Client: A phenylalanine on a helix stands out at this site on the target, a bacterial carrier domain-containing protein.

The target sequence is MDQRTPTSIGKWILFHRQRMKGAGMDEMKEIVLEYIVDEYLDEDEGDEVSYDSPLISSGIVDSFSMVSLKRFLESKYRITLPDEEATPEAFDTVNSICRLVQKHLG

The starting minibinder is SLSEETRAEIERQVETQAARFARFLARELLDPDLDEDELESDVAINPEPLPGGEVSVFVLIIIEYRGRSITVEAWLRYENGHIYLQRIEIYVN

Modelled complex:
């Protein structure tokens, strides 16, 4: 990594901002998946859930649970998720949940 | 009219979900170190079939904990074997 030229420094900063954003997203996905596994799944069910597993459409996260999850995310990340965006479609995977949260981070 | 099997399935789904939700709300709103032995909740479920085959479900949850209470009013639809939340109101005393 060449950090000593003006062009290299600019690229280095941009690369690390992109990498840091991705690392924060990876941590968020882990936190959200862990919450779902801990709250809604039996021990053997958790091994089969990934970031792309359907949550709402599969029945893992039910209607009341969606409210709990929304409130958890709002408290954890200090955001407000508008009701019109906190839809079953938006909450159907860990990945889509995290994209929604990321959209609303200040 | 609503069949006994469908009513029982709606009640099973709601009762399971409401129990979990009550613990969540009590931890969030009342005591983060919740003593579940002191948590009491009661659920009233009123499913009504609608024209066109949908079922409208009203749910009242009363949560009591150490002299405090939470009231939840929820309006759901039942279709395709699942309940879907339409509206929720949460009141803390």
């Amino acid at each position: 990594m060449d950090q000593r030229t003006p062009t290299s420094i600019g690229k280095w900063i941009l690369f690390h901002r992109q990498r840091m954003k991705g690392a924060g997203m990876d941590e968020m996905k882990e936190i959200v998946l862990e919450y779902i596994v801990d709250e809604y799944l039996d021990e053997d069910e958790g091994d089969e859930v990934s970031y792309d597993s359907p949550l709402i459409s599969s029945g893992i996260v039910d209607s009341f649970s969606m409210v709990s999850l929304k409130r958890f995310l709002e408290s954890k990340y200090r955001i407000t998720l508008p009701d019109e965006e906190a839809t079953p479609e938006a909450f159907d995977t860990v990945n889509s949940i995290c994209r929604l949260v990321q959209k609303h981070l200040g | 009219s609503l069949s006994e099997e469908t009513r029982a399935e709606i009640e099973r789904q709601v009762e399971t979900q409401a129990a979990r939700f009550a613990r969540f709300l009590a931890r969030e709103l009342l005591d983060p170190d919740l003593d579940e032995d002191e948590l009491e909740s009661d659920v009233a479920i009123n499913p009504e079939p609608l024209p066109g085959g949908e079922v409208s479900v009203f749910v009242l949850i009363i949560i009591e904990y150490r002299g405090r209470s939470i009231t939840v009013e929820a309006w759901l639809r039942y279709e395709n074997g699942h309940i879907y939340l339409q509206r929720i109101e949460i009141y803390v005393n």

Consultant: That is the target's F64, flanked by D62 and S63. The binder faces it with its first helix and several strands. Every structure and effect on binding here comes from computation rather than measurement. Each variant is made from and compared with the reference, the best design so far.

Client: Should E28→D with I83→L be avoided in the binder?

Consultant: Not necessarily; the pair is predicted to be neutral. The shorter aspartate keeps the salt bridge to target R71, though it stops packing against it. Position 83 hydrogen-bonds to target S63 through its backbone, which leucine does equally.

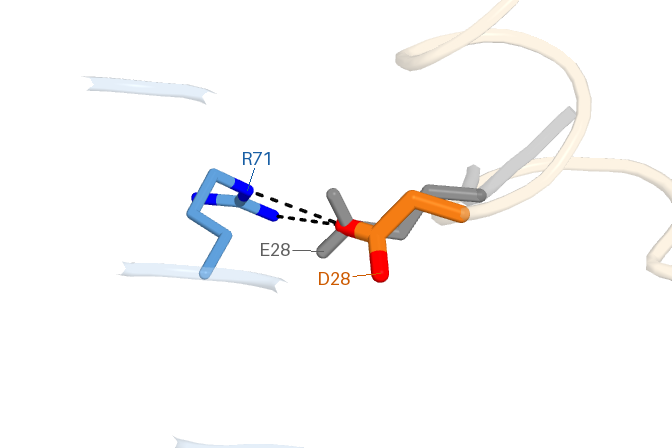
E28→D beside target R71, with the old side chain gray, the new one orange and the target's residue blue. Each close-up shows one of several predicted models, with close polar atoms joined by dashes; the text follows the consensus of the predictions, so the two can differ.

Client: Is the interaction likely to be reinforced by E11→A with P49→D?

Consultant: No, it is predicted to stay as is. Neither position, in helix 1 and strand 1 respectively, makes lasting contact with the target before or after.

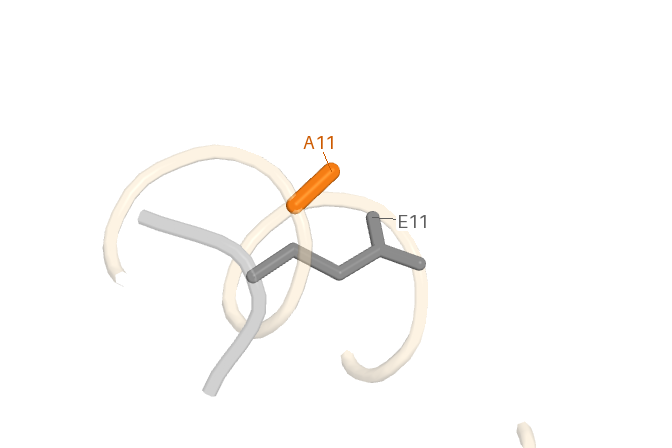
E11→A, with no target residue near enough to draw.

Client: Does Q17→M weaken or strengthen binding?

Consultant: It weakens predicted binding. The helix 1 glutamine rests against target D62 and F64. With methionine the binder cannot be placed reliably, so a need for the polar amide is only an inference.

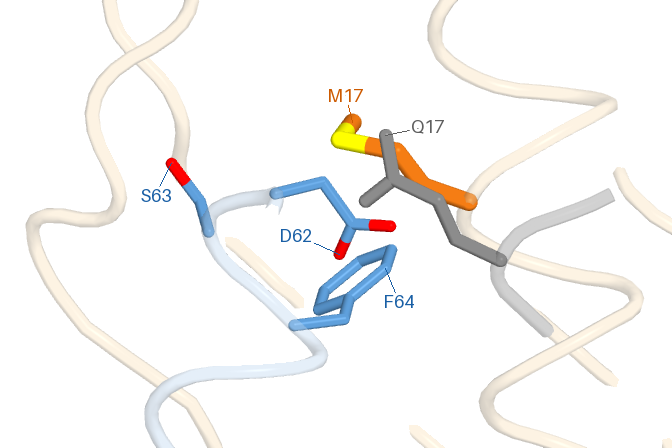
Q17→M near target D62, S63 and F64.

Client: Would you expect F21→I with H82→R to loosen the binder's hold?

Consultant: Yes, the modelled hold loosens greatly. Binder F21 in helix 1 lies against target F64 and V67, while H82 in strand 4 has no consistent partner. The variant's placement is uncertain, and this pair alone cannot show which replacement is responsible.

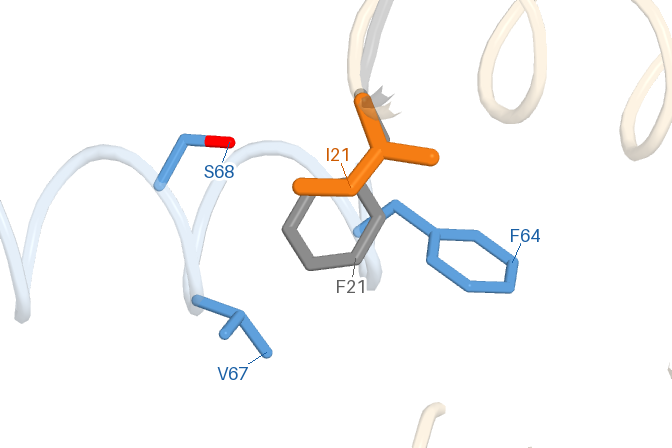
F21→I laid onto the reference's pose, beside target F64, V67 and S68.

Client: Should H82→R on its own be avoided?

Consultant: No, it boosts predicted binding and becomes the reference. Unlike histidine, the long arginine hydrogen-bonds to the backbone of target I56, in a loop. That points to F21→I as the cause of the previous loss, perhaps because isoleucine cannot cover what the ring does.

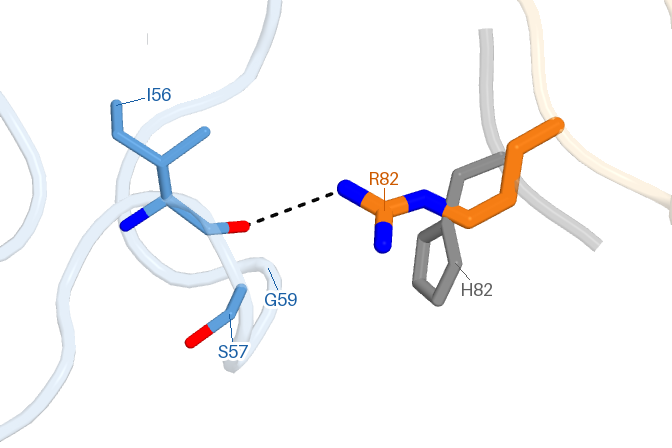
H82→R near target I56, S57 and G59.

Client: Is the interaction likely to be reinforced by Q17→V with L29→W?

Consultant: No, it is predicted to be badly undermined. In the reference, binder Q17 meets target D62 and F64, and binder L29 only grazes target R71. Losing the amide or adding a bulky ring could be responsible, but there is no dependable structure to say which.

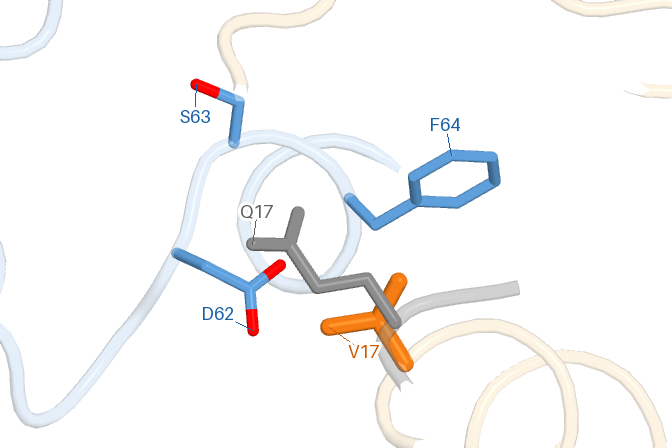
Q17→V beside target D62, S63 and F64.

Client: Does L85→M weaken or strengthen binding?

Consultant: It strengthens computed binding, and joins H82→R in the reference. This strand 4 position keeps its backbone hydrogen bond to target S63 and now packs against target F64 and V67. Unbranched, flexible methionine probably settles better onto that hydrophobic patch. Binder Q17 also gains a hydrogen bond to the backbone of target F64.

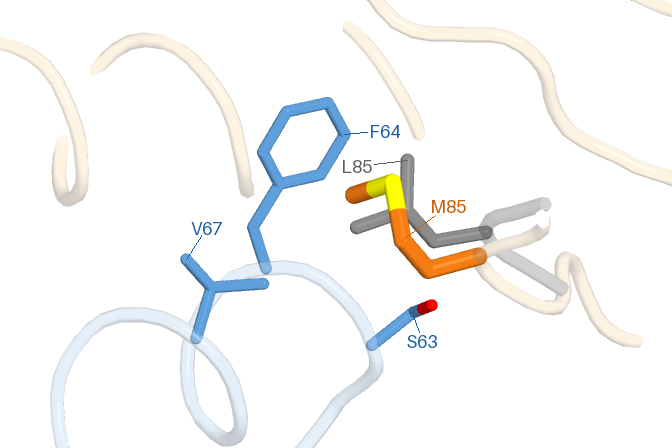
L85→M with target S63, F64 and V67.

Client: Would you expect L76→F to loosen the hold?

Consultant: Yes, the predicted hold loosens sharply. The strand 3 leucine touches target F64; phenylalanine touches target S63 too. The contacts alone don't explain the loss, though the larger ring may crowd the site.

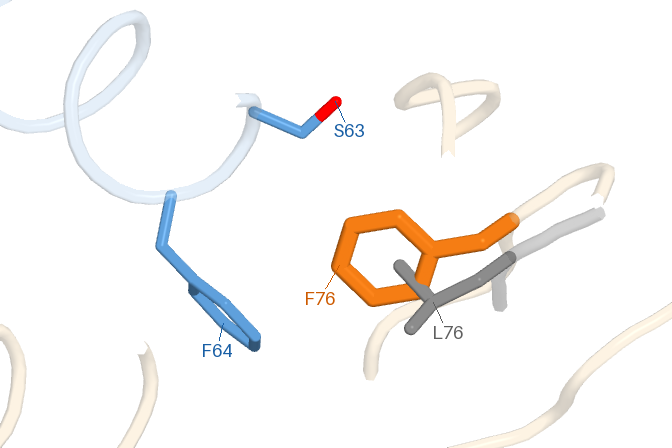
L76→F beside target S63 and F64.

Client: Should R20→F be avoided?

Consultant: Yes, predicted binding drops. The helix 1 arginine forms a salt bridge with target D62 and leans on target Y40. Phenylalanine keeps neither contact, and binder F21 loses touch with target S68. A long, positive side chain seems to suit this acidic spot.

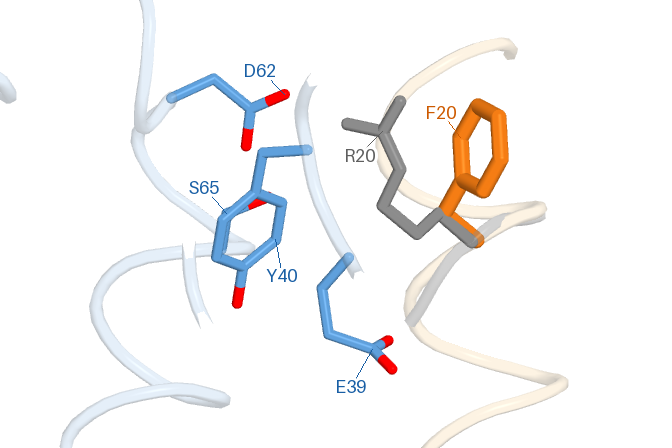
R20→F among target E39, Y40, D62 and S65.

Client: Is the interaction likely to be reinforced by L29→T with A74→V?

Consultant: No, the modelled interaction is severely undermined. Position 29 still skims target R71, and position 74 in strand 3 still meets target F64. Binder I83 gains packing on F64, but binder Q17, F21 and L25 lose, respectively, the hydrogen bond to target F64 and packing on target S68 and R71. Valine's extra bulk may shift the fit, although neither replacement is tested alone.

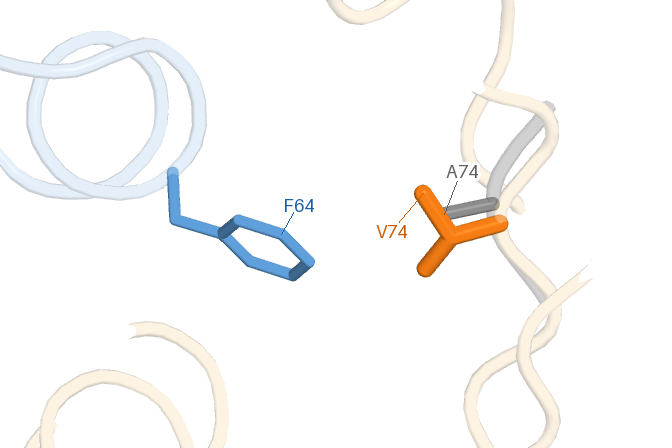
A74→V next to target F64.

Client: Does Q17→K weaken or strengthen binding?

Consultant: It greatly weakens predicted binding. Lysine still lies against target D62 and F64 but lacks glutamine's hydrogen bonds to the backbone of target S63 and F64. Binder L25 and I90 also come away from target R71. Together with the methionine result, this suggests that the amide matters more than length or charge.

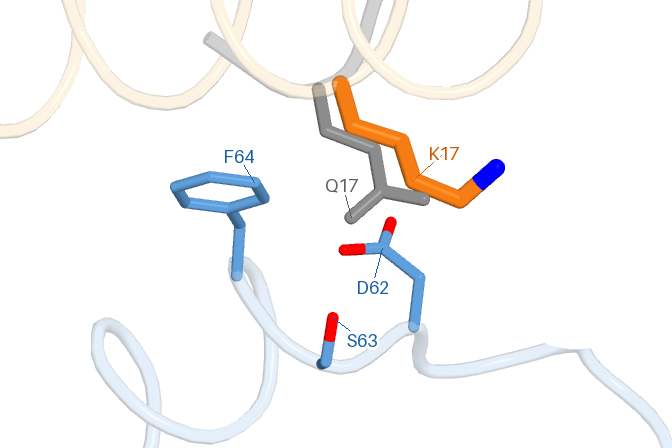
Q17→K near target D62, S63 and F64.

Client: Would you expect I83→V to loosen the hold?

Consultant: No, the expected hold is about the same. Isoleucine only brushes target S63 and F64, and valine brushes just S63, so there is apparently little to lose.

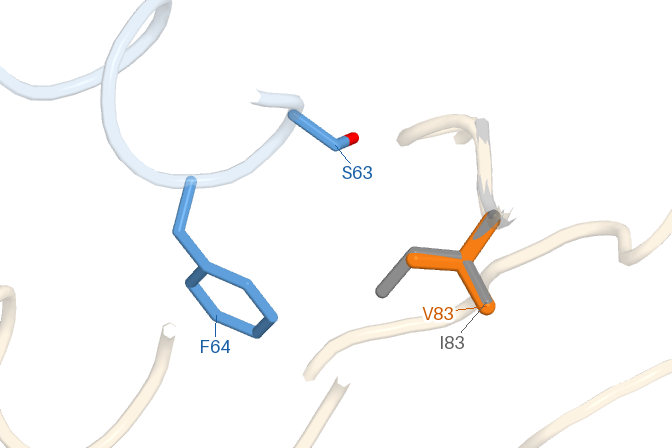
I83→V beside target S63 and F64.

Client: Should L29→E with I83→T be avoided?

Consultant: Not necessarily; the computed effect is neutral, so the reference stands. Two marginal contacts become a salt bridge from E29 to target R71 and a hydrogen bond from T83 to target S63. Binder Q17 also gains a bond to S63, and binder V59 reaches target F64. Losses may offset this: binder L25 leaves R71, and binder M85 loses its backbone bond to S63.

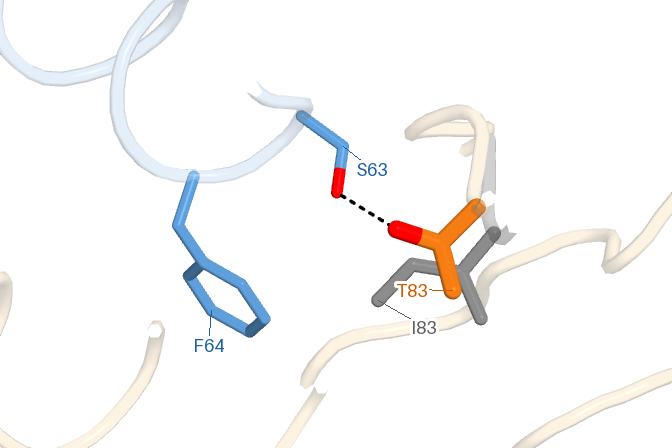
I83→T with target S63 and F64.

Client: Is the interaction likely to be reinforced by F21→A?

Consultant: No, the prediction has it heavily undermined. The ring spans target F64, V67 and S68, and with alanine no trustworthy arrangement emerges. As the isoleucine variant suggests, a broad aromatic surface seems important here.

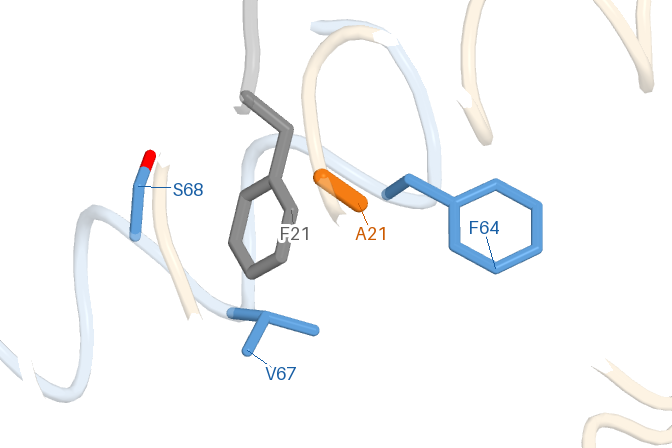
F21→A near target F64, V67 and S68.

Client: Does M85→W weaken or strengthen binding?

Consultant: It weakens modelled binding by a wide margin. Tryptophan keeps the backbone bond to target S63 and spreads over target S63, M66, V67 and D83, but gives up methionine's contact with target F64. Binder L25 also loses target R71. The ring is probably too large to sit where methionine does.

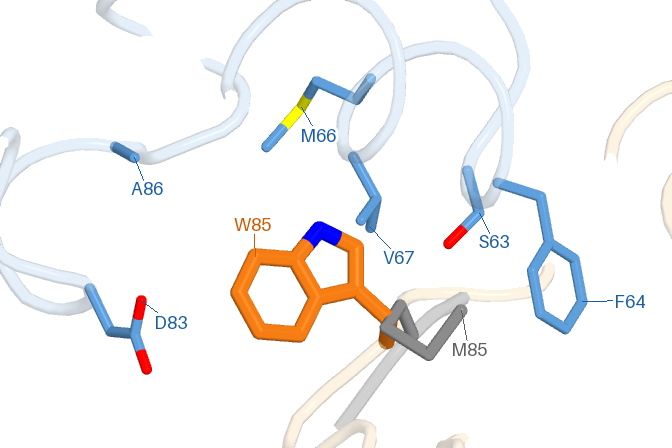
M85→W among target S63, F64, M66, V67, D83 and A86.

Client: Would you expect F24→I with I83→L to loosen the hold?

Consultant: No, the predicted hold tightens, and both enter the reference. In helix 1, F24 lies on target S68, R71 and F72, whereas I24 meets target E39 and Y40. Binder R27 gains a salt bridge to target E39, and binder V59 packs against target F64. Binder Q17 trades its bond to F64's backbone for one to target S63, while binder M85 loses its backbone bond to S63. L83 stays peripheral, so F24→I is the likelier contributor, though no variant isolates it.

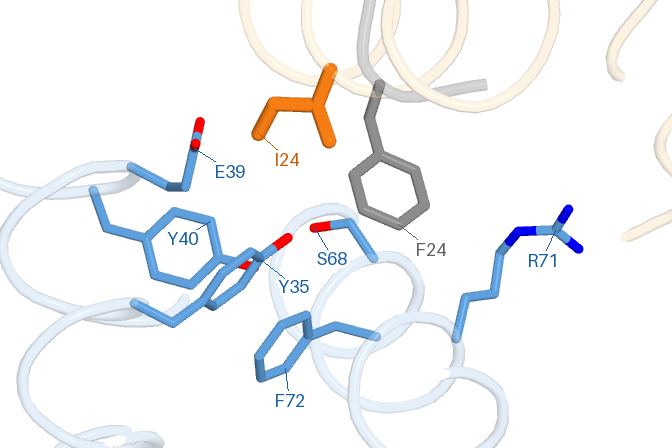
F24→I among target Y35, E39, Y40, S68, R71 and F72.

Client: Which design ranks highest overall?

Consultant: The one carrying F24→I, H82→R, I83→L and L85→M. It is predicted to bind far better than the start, with a confidently modelled interface.

Its sequence is SLSEETRAEIERQVETQAARFARILARELLDPDLDEDELESDVAINPEPLPGGEVSVFVLIIIEYRGRSITVEAWLRYENGRLYMQRIEIYVN

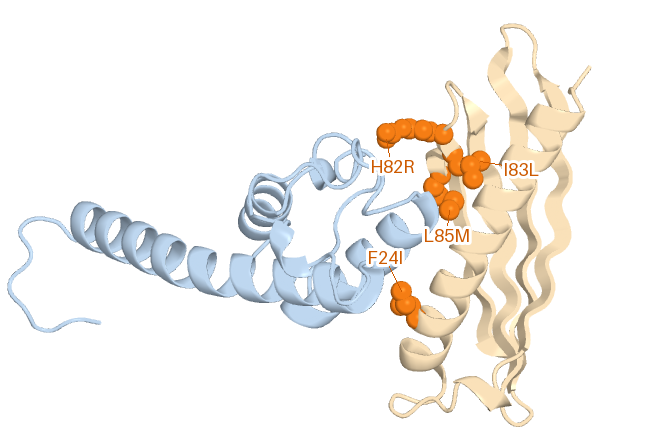
The final complex, target pale blue and binder pale orange, with side chains that differ from the start as orange spheres.

Client: What does this target want from a binder?

Consultant: The predictions favor a snug hydrophobic pocket around target F64 and V67, built from the binder's aromatic F21, flexible M85 and small A74, with aliphatic V59, I61, L76 and I88. At its rim they favor glutamine at 17 to hydrogen-bond with target S63, arginine at 20 to pair with target D62, and arginine at 82 to reach the backbone of target I56 and S57. Further out, binder I24 lies on target E39 and Y40, binder R23 and R27 pair with E39, and binder L25, E28 and I90 meet target R71.

Position 83 tolerates several side chains, and extra contacts alone guarantee nothing. The predictions disfavor shrinking F21, replacing Q17, putting aromatic rings at 20, 76 or 85 and, less certainly, enlarging A74.